The surface that the nanobody covered on its target, a DUF985 domain-containing protein, had two main parts. One comprised the N-terminal tail and a pair of short strands joined by a loop, with prolines, glycines and a tryptophan among its residues. The other included a short helix and a strand near the C-terminus. All structures here were modelled, and every effect on binding was a computed estimate that has not been tested at the bench.

Target sequence: MGERPELAAVLDMQPHPEGGWYRETWRSPVEFTPSGYGDTRAAATSIHFLLLPGERSAPHTVRSDELWFWHRGGPLLLNIDGEEIVLGPDVEHGQLLQAVVPGGVSQAARPAGDEYVLVSCIVSPGFDFADFRLD

Starting nanobody, numbered sequentially along the chain: QVQLQESGGGLVQAGGSLRLSCAASGSISSFAFIGWYRQAPGKQRELVAAITSDGKTEYANSVKGRFTISRDNAANTVYLQMNSLKPEDTAVYYCNVVTYDRETGFEHYWGQGTQVTVSS

The predicted pose of the binder on its target:
Amino acid sequence: MGERPELAAVLDMQPHPEGGWYRETWRSPVEFTPSGYGDTRAAATSIHFLLLPGERSAPHTVRSDELWFWHRGGPLLLNIDGEEIVLGPDVEHGQLLQAVVPGGVSQAARPAGDEYVLVSCIVSPGFDFADFRLD
Amino acid sequence: QVQLQESGGGLVQAGGSLRLSCAASGSISSFAFIGWYRQAPGKQRELVAAITSDGKTEYANSVKGRFTISRDNAANTVYLQMNSLKPEDTAVYYCNVVTYDRETGFEHYWGQGTQVTVSS
Repeated sequence: MGERPELAAVLDMQPHPEGGWYRETWRSPVEFTPSGYGDTRAAATSIHFLLLPGERSAPHTVRSDELWFWHRGGPLLLNIDGEEIVLGPDVEHGQLLQAVVPGGVSQAARPAGDEYVLVSCIVSPGFDFADFRLD
Repeated sequence: QVQLQESGGGLVQAGGSLRLSCAASGSISSFAFIGWYRQAPGKQRELVAAITSDGKTEYANSVKGRFTISRDNAANTVYLQMNSLKPEDTAVYYCNVVTYDRETGFEHYWGQGTQVTVSS
């Protein structure tokens, strides 16, 4: 393996095709065939997702709903179908701790400033690269 | 820096096979995401096969069991073996490499694409 940034190495993360670093933290052992998917999916999956300064999640879509949960670092700019929201710790001034991106909706993200951003992303029905499209 | 060139596309009868190659002009980092995407007219570019940086392979449901992605590090080449081809596989196929370098950060490389046409 090539060298990773220290935080990505500590968290044992790998490159995501959308950009940033990820590691799957959980995959539900409950499986089903969601209507219109054509095959089985886990009921839900979760990842940790890390963006370092200057990195971004490129515009993409996922078939399933995706929840973003802010954990630490700086604020995150999350674009949902052209509307930008801020995830972060300053709930008293309008930052959100979590958000939902509906399935099929274009999404993108980047750190708001010079700090890294660490989040979890939960996808339900669970994530599969077959459901992933780069815009 | 790195250039990718796909080859091996063409016209083939349903049920046939093709092997796509993606030659890189330089070393592909051992810590890379490697993917084959396809795009049919009027459709989004979809991922069909990938090798993640930990060496695992992933496949779109529509090609699982029929397509195999592999790499030859010595040749700096990535392959997509496509068997049991169907007309629905008709598309332009693109090779994609996402690499990380400590000095320059993430780099995204795409090839120019190779046409695959499957006749019924």

In the starting model, the binder's CDR1 met the target's tail and P17, while CDR2 reached Q14 and F129. CDR3 lay against the tail, the paired strands and E55, and the framework rested mainly on the C-terminal region. This design was the initial lead, and each step was made from, and compared with, the current lead.

The predicted outcome of S30A+R102P+F106N for engagement of the target was a large loss. The binder's S30 had hydrogen-bonded to the backbone of target G2, its R102 had formed a salt bridge with E3, and its F106 had lain against P15, G20, W21 and E55. The replacements removed a hydroxyl, a positive charge and an aromatic ring together, and the variant could not be placed reliably on the target. Any of the three could have been responsible.

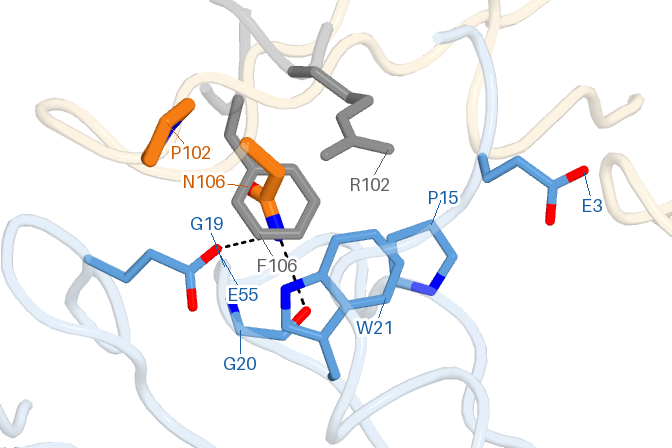
F106N and R102P near target E3, P15, G19, G20, W21 and E55, with old side chains in gray, new ones in orange and target residues in blue. Each close-up shows one of several predicted models, with close polar atoms joined by dashes; the description keeps to bonds found in a majority of the models.

For D54E+Y100F, the computed binding outlook was strongly negative. In CDR2, D54 had only grazed the target's Q14, whereas Y100 in CDR3 had rested on P5 and W21. Both replacements were conservative, one lengthening an acid and the other removing a hydroxyl, yet no dependable complex emerged. The earlier contacts did not explain so large an effect.

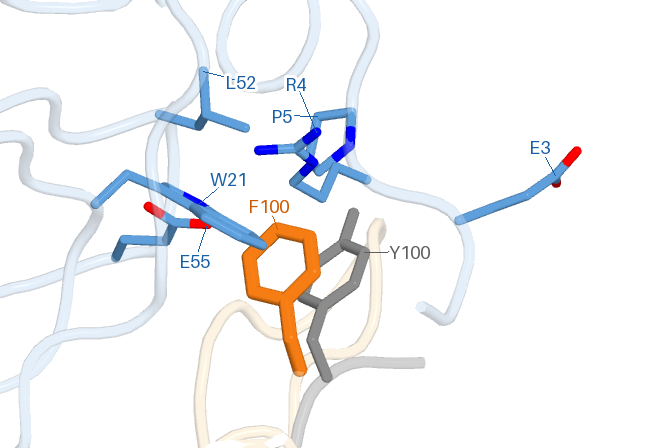
Y100F, with the variant laid onto the earlier design's pose, near target E3, R4, P5, W21 and E55.

The F31E+D54F+F106S variant was predicted to bind far worse. The binder's F31 had covered target M1, G2 and R4, and F106 had covered the patch around W21. Exchanging both rings for polar groups presumably sacrificed nonpolar burial, while position 54 acquired a bulky ring beside the target's Q14. The model found no convincing arrangement of the two proteins.

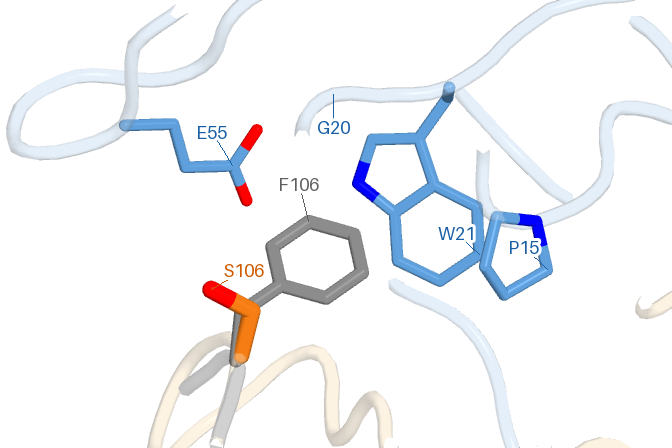
F106S, with the variant superposed on the earlier design's pose, beside target P15, G20, W21 and E55.

For F31Y+H108F, the computed verdict was better binding. In CDR1, Y31 kept the contacts with target G2 and R4 and exchanged M1 for P15. In CDR3, H108 had only brushed the target's P17 and G19, whereas F108 settled against E18 and G19. Aromatic faces suit proline rings and the backbone that glycine leaves exposed, so either replacement might have helped. Both were carried forward in the new lead.

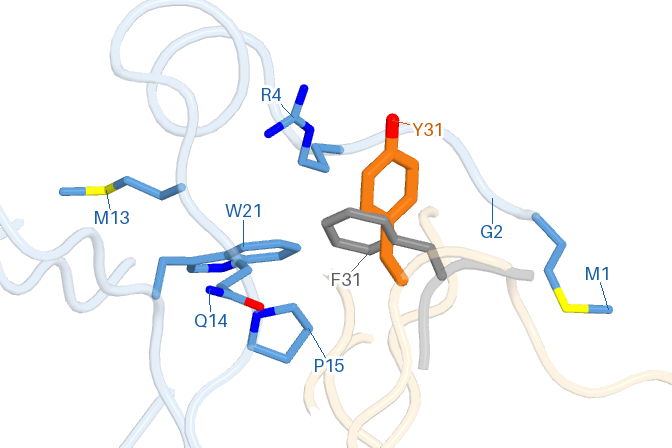
F31Y among target M1, G2, R4, M13, Q14, P15 and W21.

With S29Y+D54G included, the binder was expected to fall far short of the current lead. Its S29 had made no persistent contact, and D54 had scarcely reached target Q14, so little direct interaction was at stake. Nevertheless, the variant had no well-defined binding mode. Added bulk in CDR1 or added flexibility in CDR2 may have disturbed the loops, although the contacts could not show this.

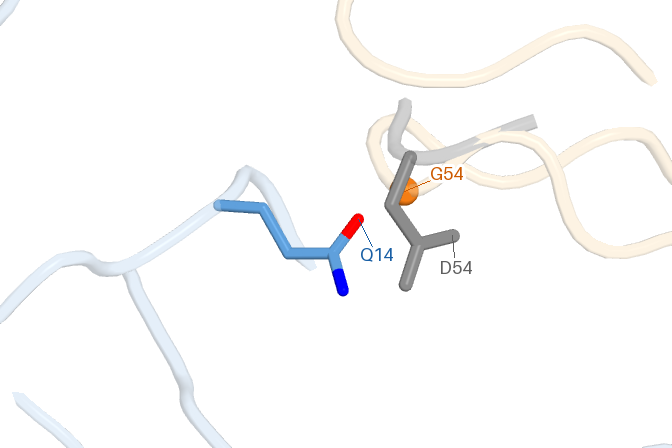
D54G near target Q14, with the variant placed in the earlier design's pose.

The modelled result of V98F+Y100F+R102K, all in CDR3, was a severe loss of engagement. V98 had rested on the target's P17, Y100 on P5 and W21, and R102 had paired with E3. Lysine preserved the charge, but a ring at position 98 may have crowded the space that valine filled. No reliable complex was obtained, as with the earlier variant containing Y100F, which cast suspicion on the missing hydroxyl without isolating it.

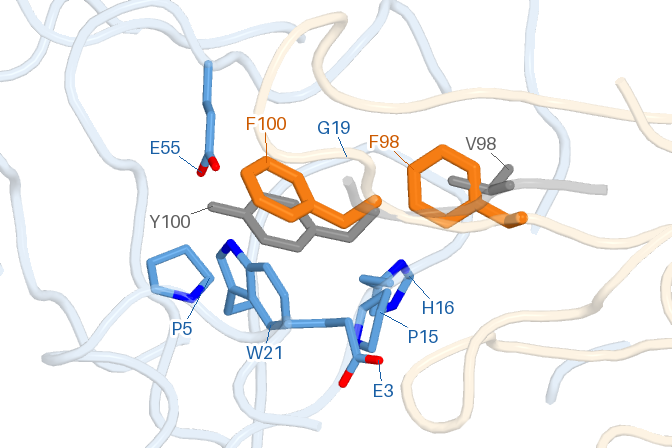
Y100F and V98F near target E3, P5, P15, H16, G19, W21 and E55.

The predicted outlook for Y31A+F33Y was very unfavorable. The binder's Y31 had contacted target G2, R4 and P15, and its F33 had lain against P17 and F129. Alanine removed most of the first side chain, and tyrosine brought a polar group to a largely nonpolar contact. Either might explain why the variant could not be positioned with confidence.

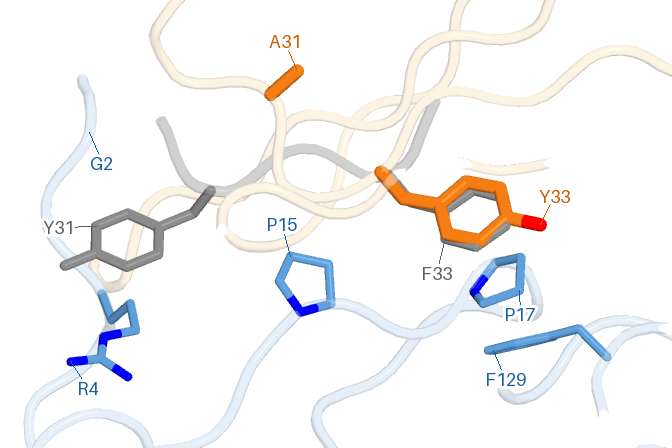
F33Y and Y31A, with the variant laid onto the earlier design's pose, near target G2, R4, P15, P17 and F129.

The Y31F+F106I variant probably bound worse, according to the model. Position 31 lost its steady contacts with target G2, R4 and P15. I106 still reached G20, W21 and E55 but no longer P15, and a new contact between the binder's Y100 and target E3 apparently did not compensate. The branched side chain thus seemed to cover less of the patch than the flat ring, though the loss could also have come from position 31.

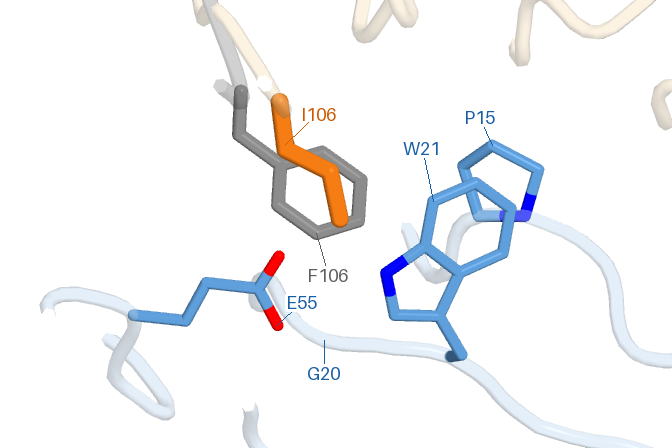
F106I beside target P15, G20, W21 and E55.

T52I+F108H was predicted to make essentially no difference to binding. In CDR2, I52 grazed target Q14 and Y22, as threonine had, and also brushed F129. H108 contacted P17 in place of E18 and G19. Elsewhere, the binder's Y31 gained target W21 and its V98 gained P15, but its Y37 lost L134, its E46 lost the salt bridge with R133, and its D54 approached the like-charged D12. Gains and losses may have cancelled, and neither replacement was retained.

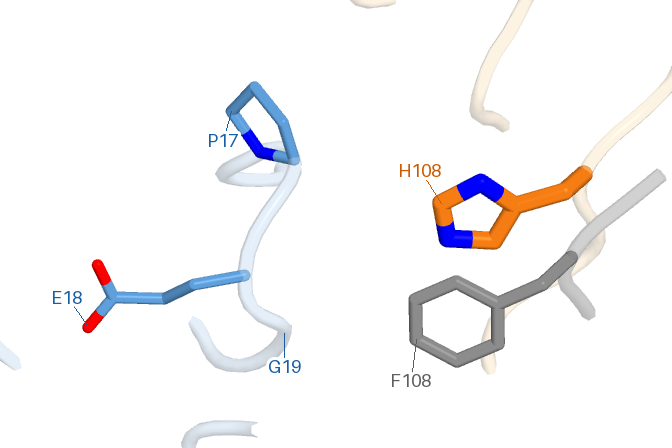
F108H beside target P17, E18 and G19.

A binder carrying F33Q+T52V was expected to underperform the current lead by a wide margin. No trustworthy complex was found. T52 had made only glancing contact with target Q14 and Y22, and valine is similar in size. The likelier cause was therefore at position 33, where a flexible amide replaced the ring that had met the target's P17 and F129.

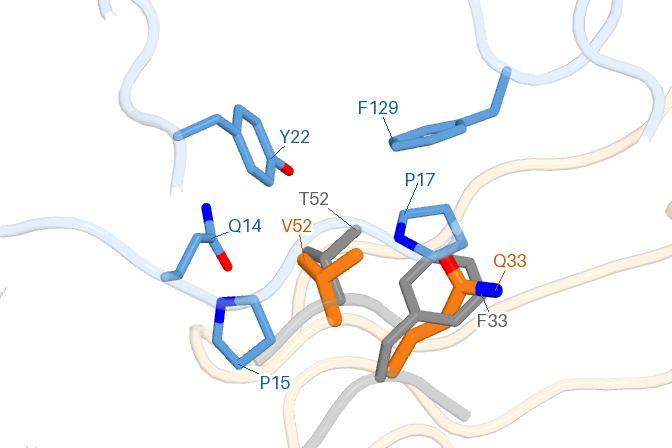
F33Q and T52V, with the variant superposed on the earlier design's pose, near target Q14, P15, P17, Y22 and F129.

The computed outcome of S30M+T52I was a large improvement in engagement. S30 had by then only skimmed target G2, whereas M30 extended across E3, R4 and W21, and I52 now rested firmly on F129. Methionine's long, flexible side chain plausibly suited the tryptophan ring and the aliphatic parts of the charged residues, while isoleucine gave F129 a nonpolar partner.

Among other binder residues, A32 gained target P15, and Y37 traded its packing on L134 for contact with R133 and a hydrogen bond to the L134 backbone. Y31 lost target R4, and E46 no longer packed against R133. T52I had been neutral alongside F108H, which hinted at a major role for M30 without separating the effects. Both replacements entered the lead.

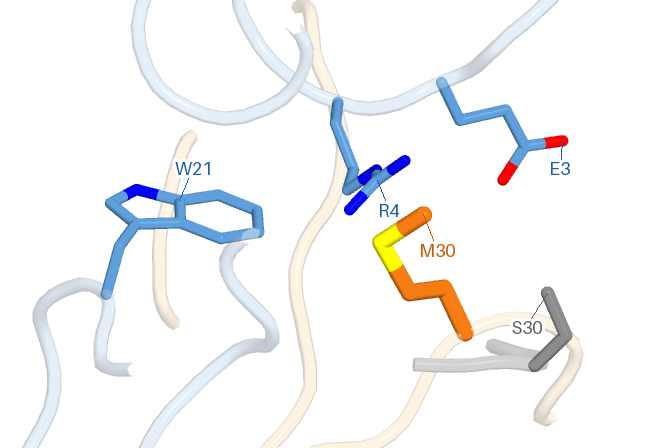
S30M near target E3, R4 and W21, with the old binder laid onto the new pose.

For D54T+Y100K+F106L, the modelled binding outlook was sharply negative. The binder adopted a different pose, in which T54 had no steady partner. K100 left target P5 and W21 to pair with D128, close to the like-charged R27, and L106 left the W21 patch and only grazed Y22, E24, R27 and F129. Losing both rings probably released CDR3 from its site, and the new salt bridge was apparently a poor substitute.

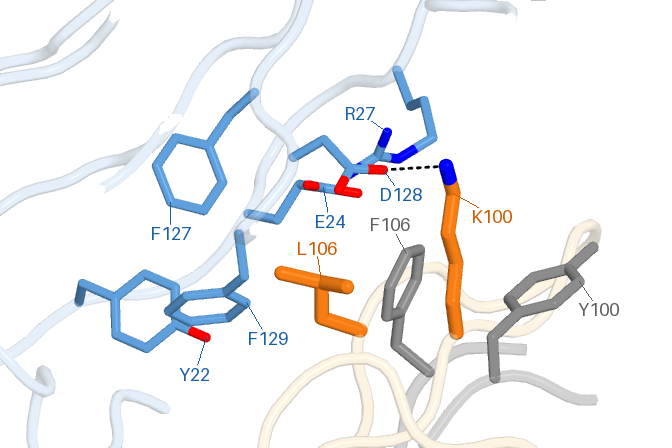
F106L and Y100K near target Y22, E24, R27, F127, D128 and F129, with the old binder laid onto the new pose.

The Y31F+T99S+E103D variant was predicted to bind better. Position 31 touched target P15 only lightly with either ring, neither CDR3 position had a lasting contact before or after, and the framework's L47 lost its contact with target F129. These contacts did not account for the gain. Y31F had earlier appeared in a poorer variant, but together with F106I and before M30 was present. All three replacements were carried forward.

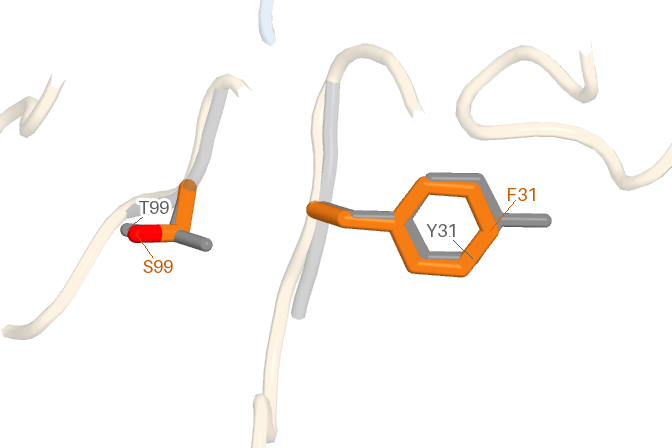
Y31F and T99S, with no target residue close enough to be drawn.

The computed verdict on D54N+F106D was much weaker binding. The pose shifted, taking binder position 54 from the fringe of target Q14 to A130. F106 had covered P15, G19, G20, W21 and E55, whereas D106 ended up near the target's E24, another acid. A carboxylate would be costly to bury on the original patch, especially beside E55, which may have contributed to the displacement.

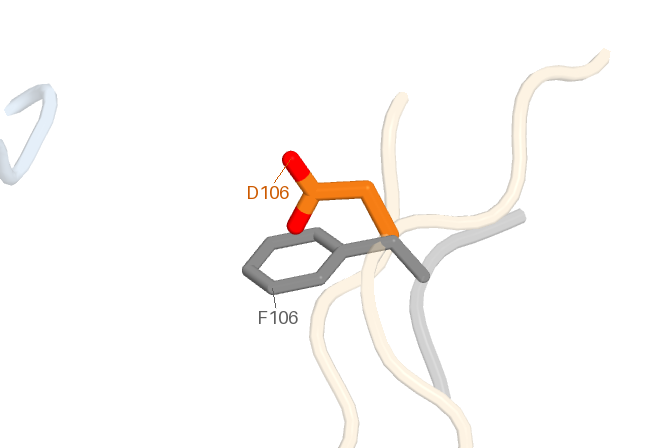
F106D, with the old binder superposed on the new pose and no target residue near enough to be drawn.

With F33Y+F106S present, the binder was expected to trail the current lead badly. F33 had rested on the target's P17, and F106 on the neighboring strands. Serine was presumably too small and polar to cover that surface, and the added hydroxyl at position 33 may have compounded the problem. The model settled on no credible complex.

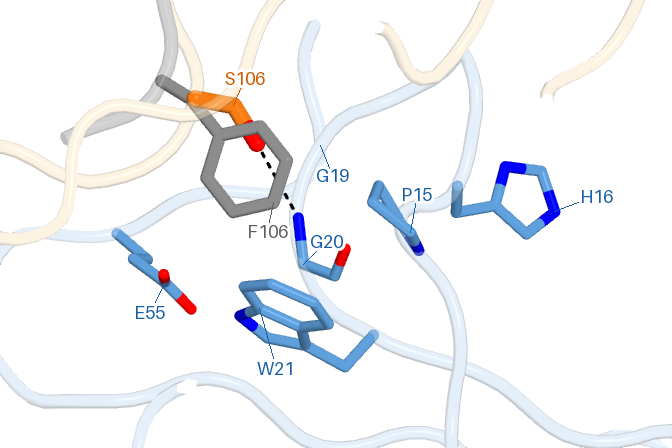
F106S near target P15, H16, G19, G20, W21 and E55.

The predicted consequence of M30S+F33Y for engagement was a large loss. S30 recovered the hydrogen bond to the backbone of target G2 but gave up methionine's contacts with E3, R4, P15 and W21. Y33 kept P17 and added F132, while the binder's A32 lost target H16. Tyrosine could therefore be accommodated here, and the result suggested that the hydrogen bond was worth less than methionine's packing, although Y33 may have shared the blame.

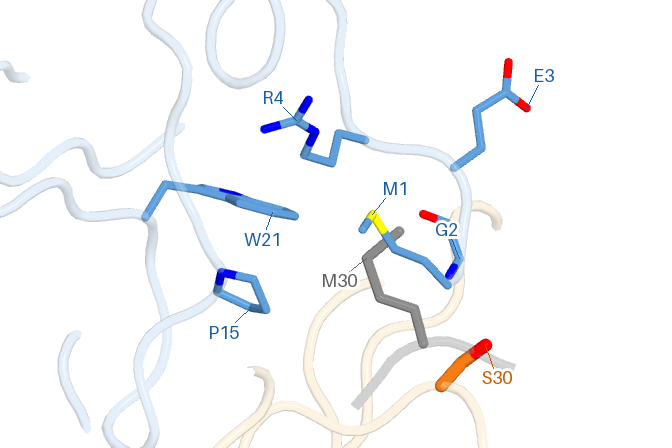
M30S among target M1, G2, E3, R4, P15 and W21.

For M30S+F33L, the computed binding outlook was decidedly poor. Serine again removed the side chain that had spanned the target's tail and W21, while leucine kept position 33 nonpolar but offered P17 no flat ring. No stable placement was found, so the two effects could not be distinguished.

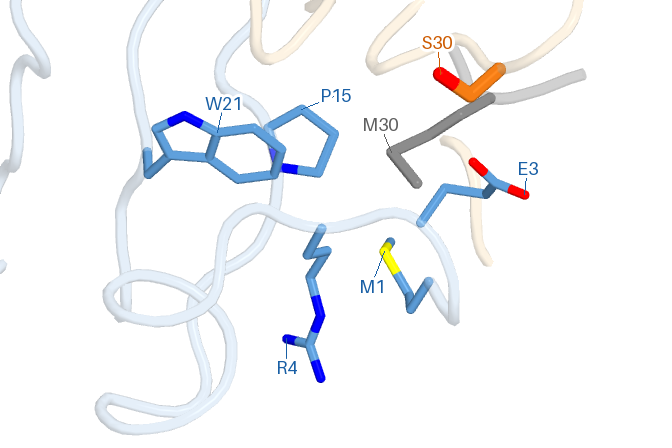
M30S, with the variant laid onto the earlier design's pose, near target M1, E3, R4, P15 and W21.

The best design overall was the lead produced by Y31F+T99S+E103D. It differed from the start by S30M+T52I+T99S+E103D+H108F, position 31 having returned to phenylalanine. It was predicted to bind far better than the starting nanobody, and its interface was modelled with confidence.

Final sequence: QVQLQESGGGLVQAGGSLRLSCAASGSISMFAFIGWYRQAPGKQRELVAAIISDGKTEYANSVKGRFTISRDNAANTVYLQMNSLKPEDTAVYYCNVVSYDRDTGFEFYWGQGTQVTVSS

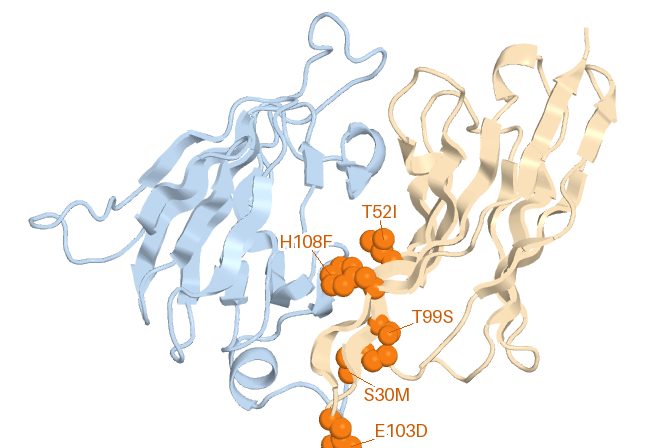
The final complex, with the target in pale blue, the binder in pale orange and side chains that differ from the start as orange spheres.

Taken together, the predictions favored broad, largely nonpolar coverage of the target around P15, P17 and W21. On the binder, this meant a long, flexible methionine at 30, phenylalanine at 106 over the glycines and W21, tyrosine at 100 against P5 and W21, and phenylalanine at 33 with valine at 98 against P17. Isoleucine at 52 suited the target's F129, and phenylalanine at 108 reached E18, A58 and L134. Position 31 accepted either phenylalanine or tyrosine. The framework supplied polar anchors, with Y37 and R45 hydrogen-bonded to the backbone of target L134 and D135, Q44 hydrogen-bonded to R133, and K64 paired with D39, while its W110 rested on L134.

The predictions disfavored small, polar or charged side chains at binder position 106, where even aliphatic ones appeared only in poorer variants, and a return to serine at 30. Every variant that altered F33, Y100 or the lightly contacting D54 also fared far worse. Since no replacement was tested alone, these preferences remained inferences from combinations, but they favored keeping the existing rings and adding nonpolar reach beside them.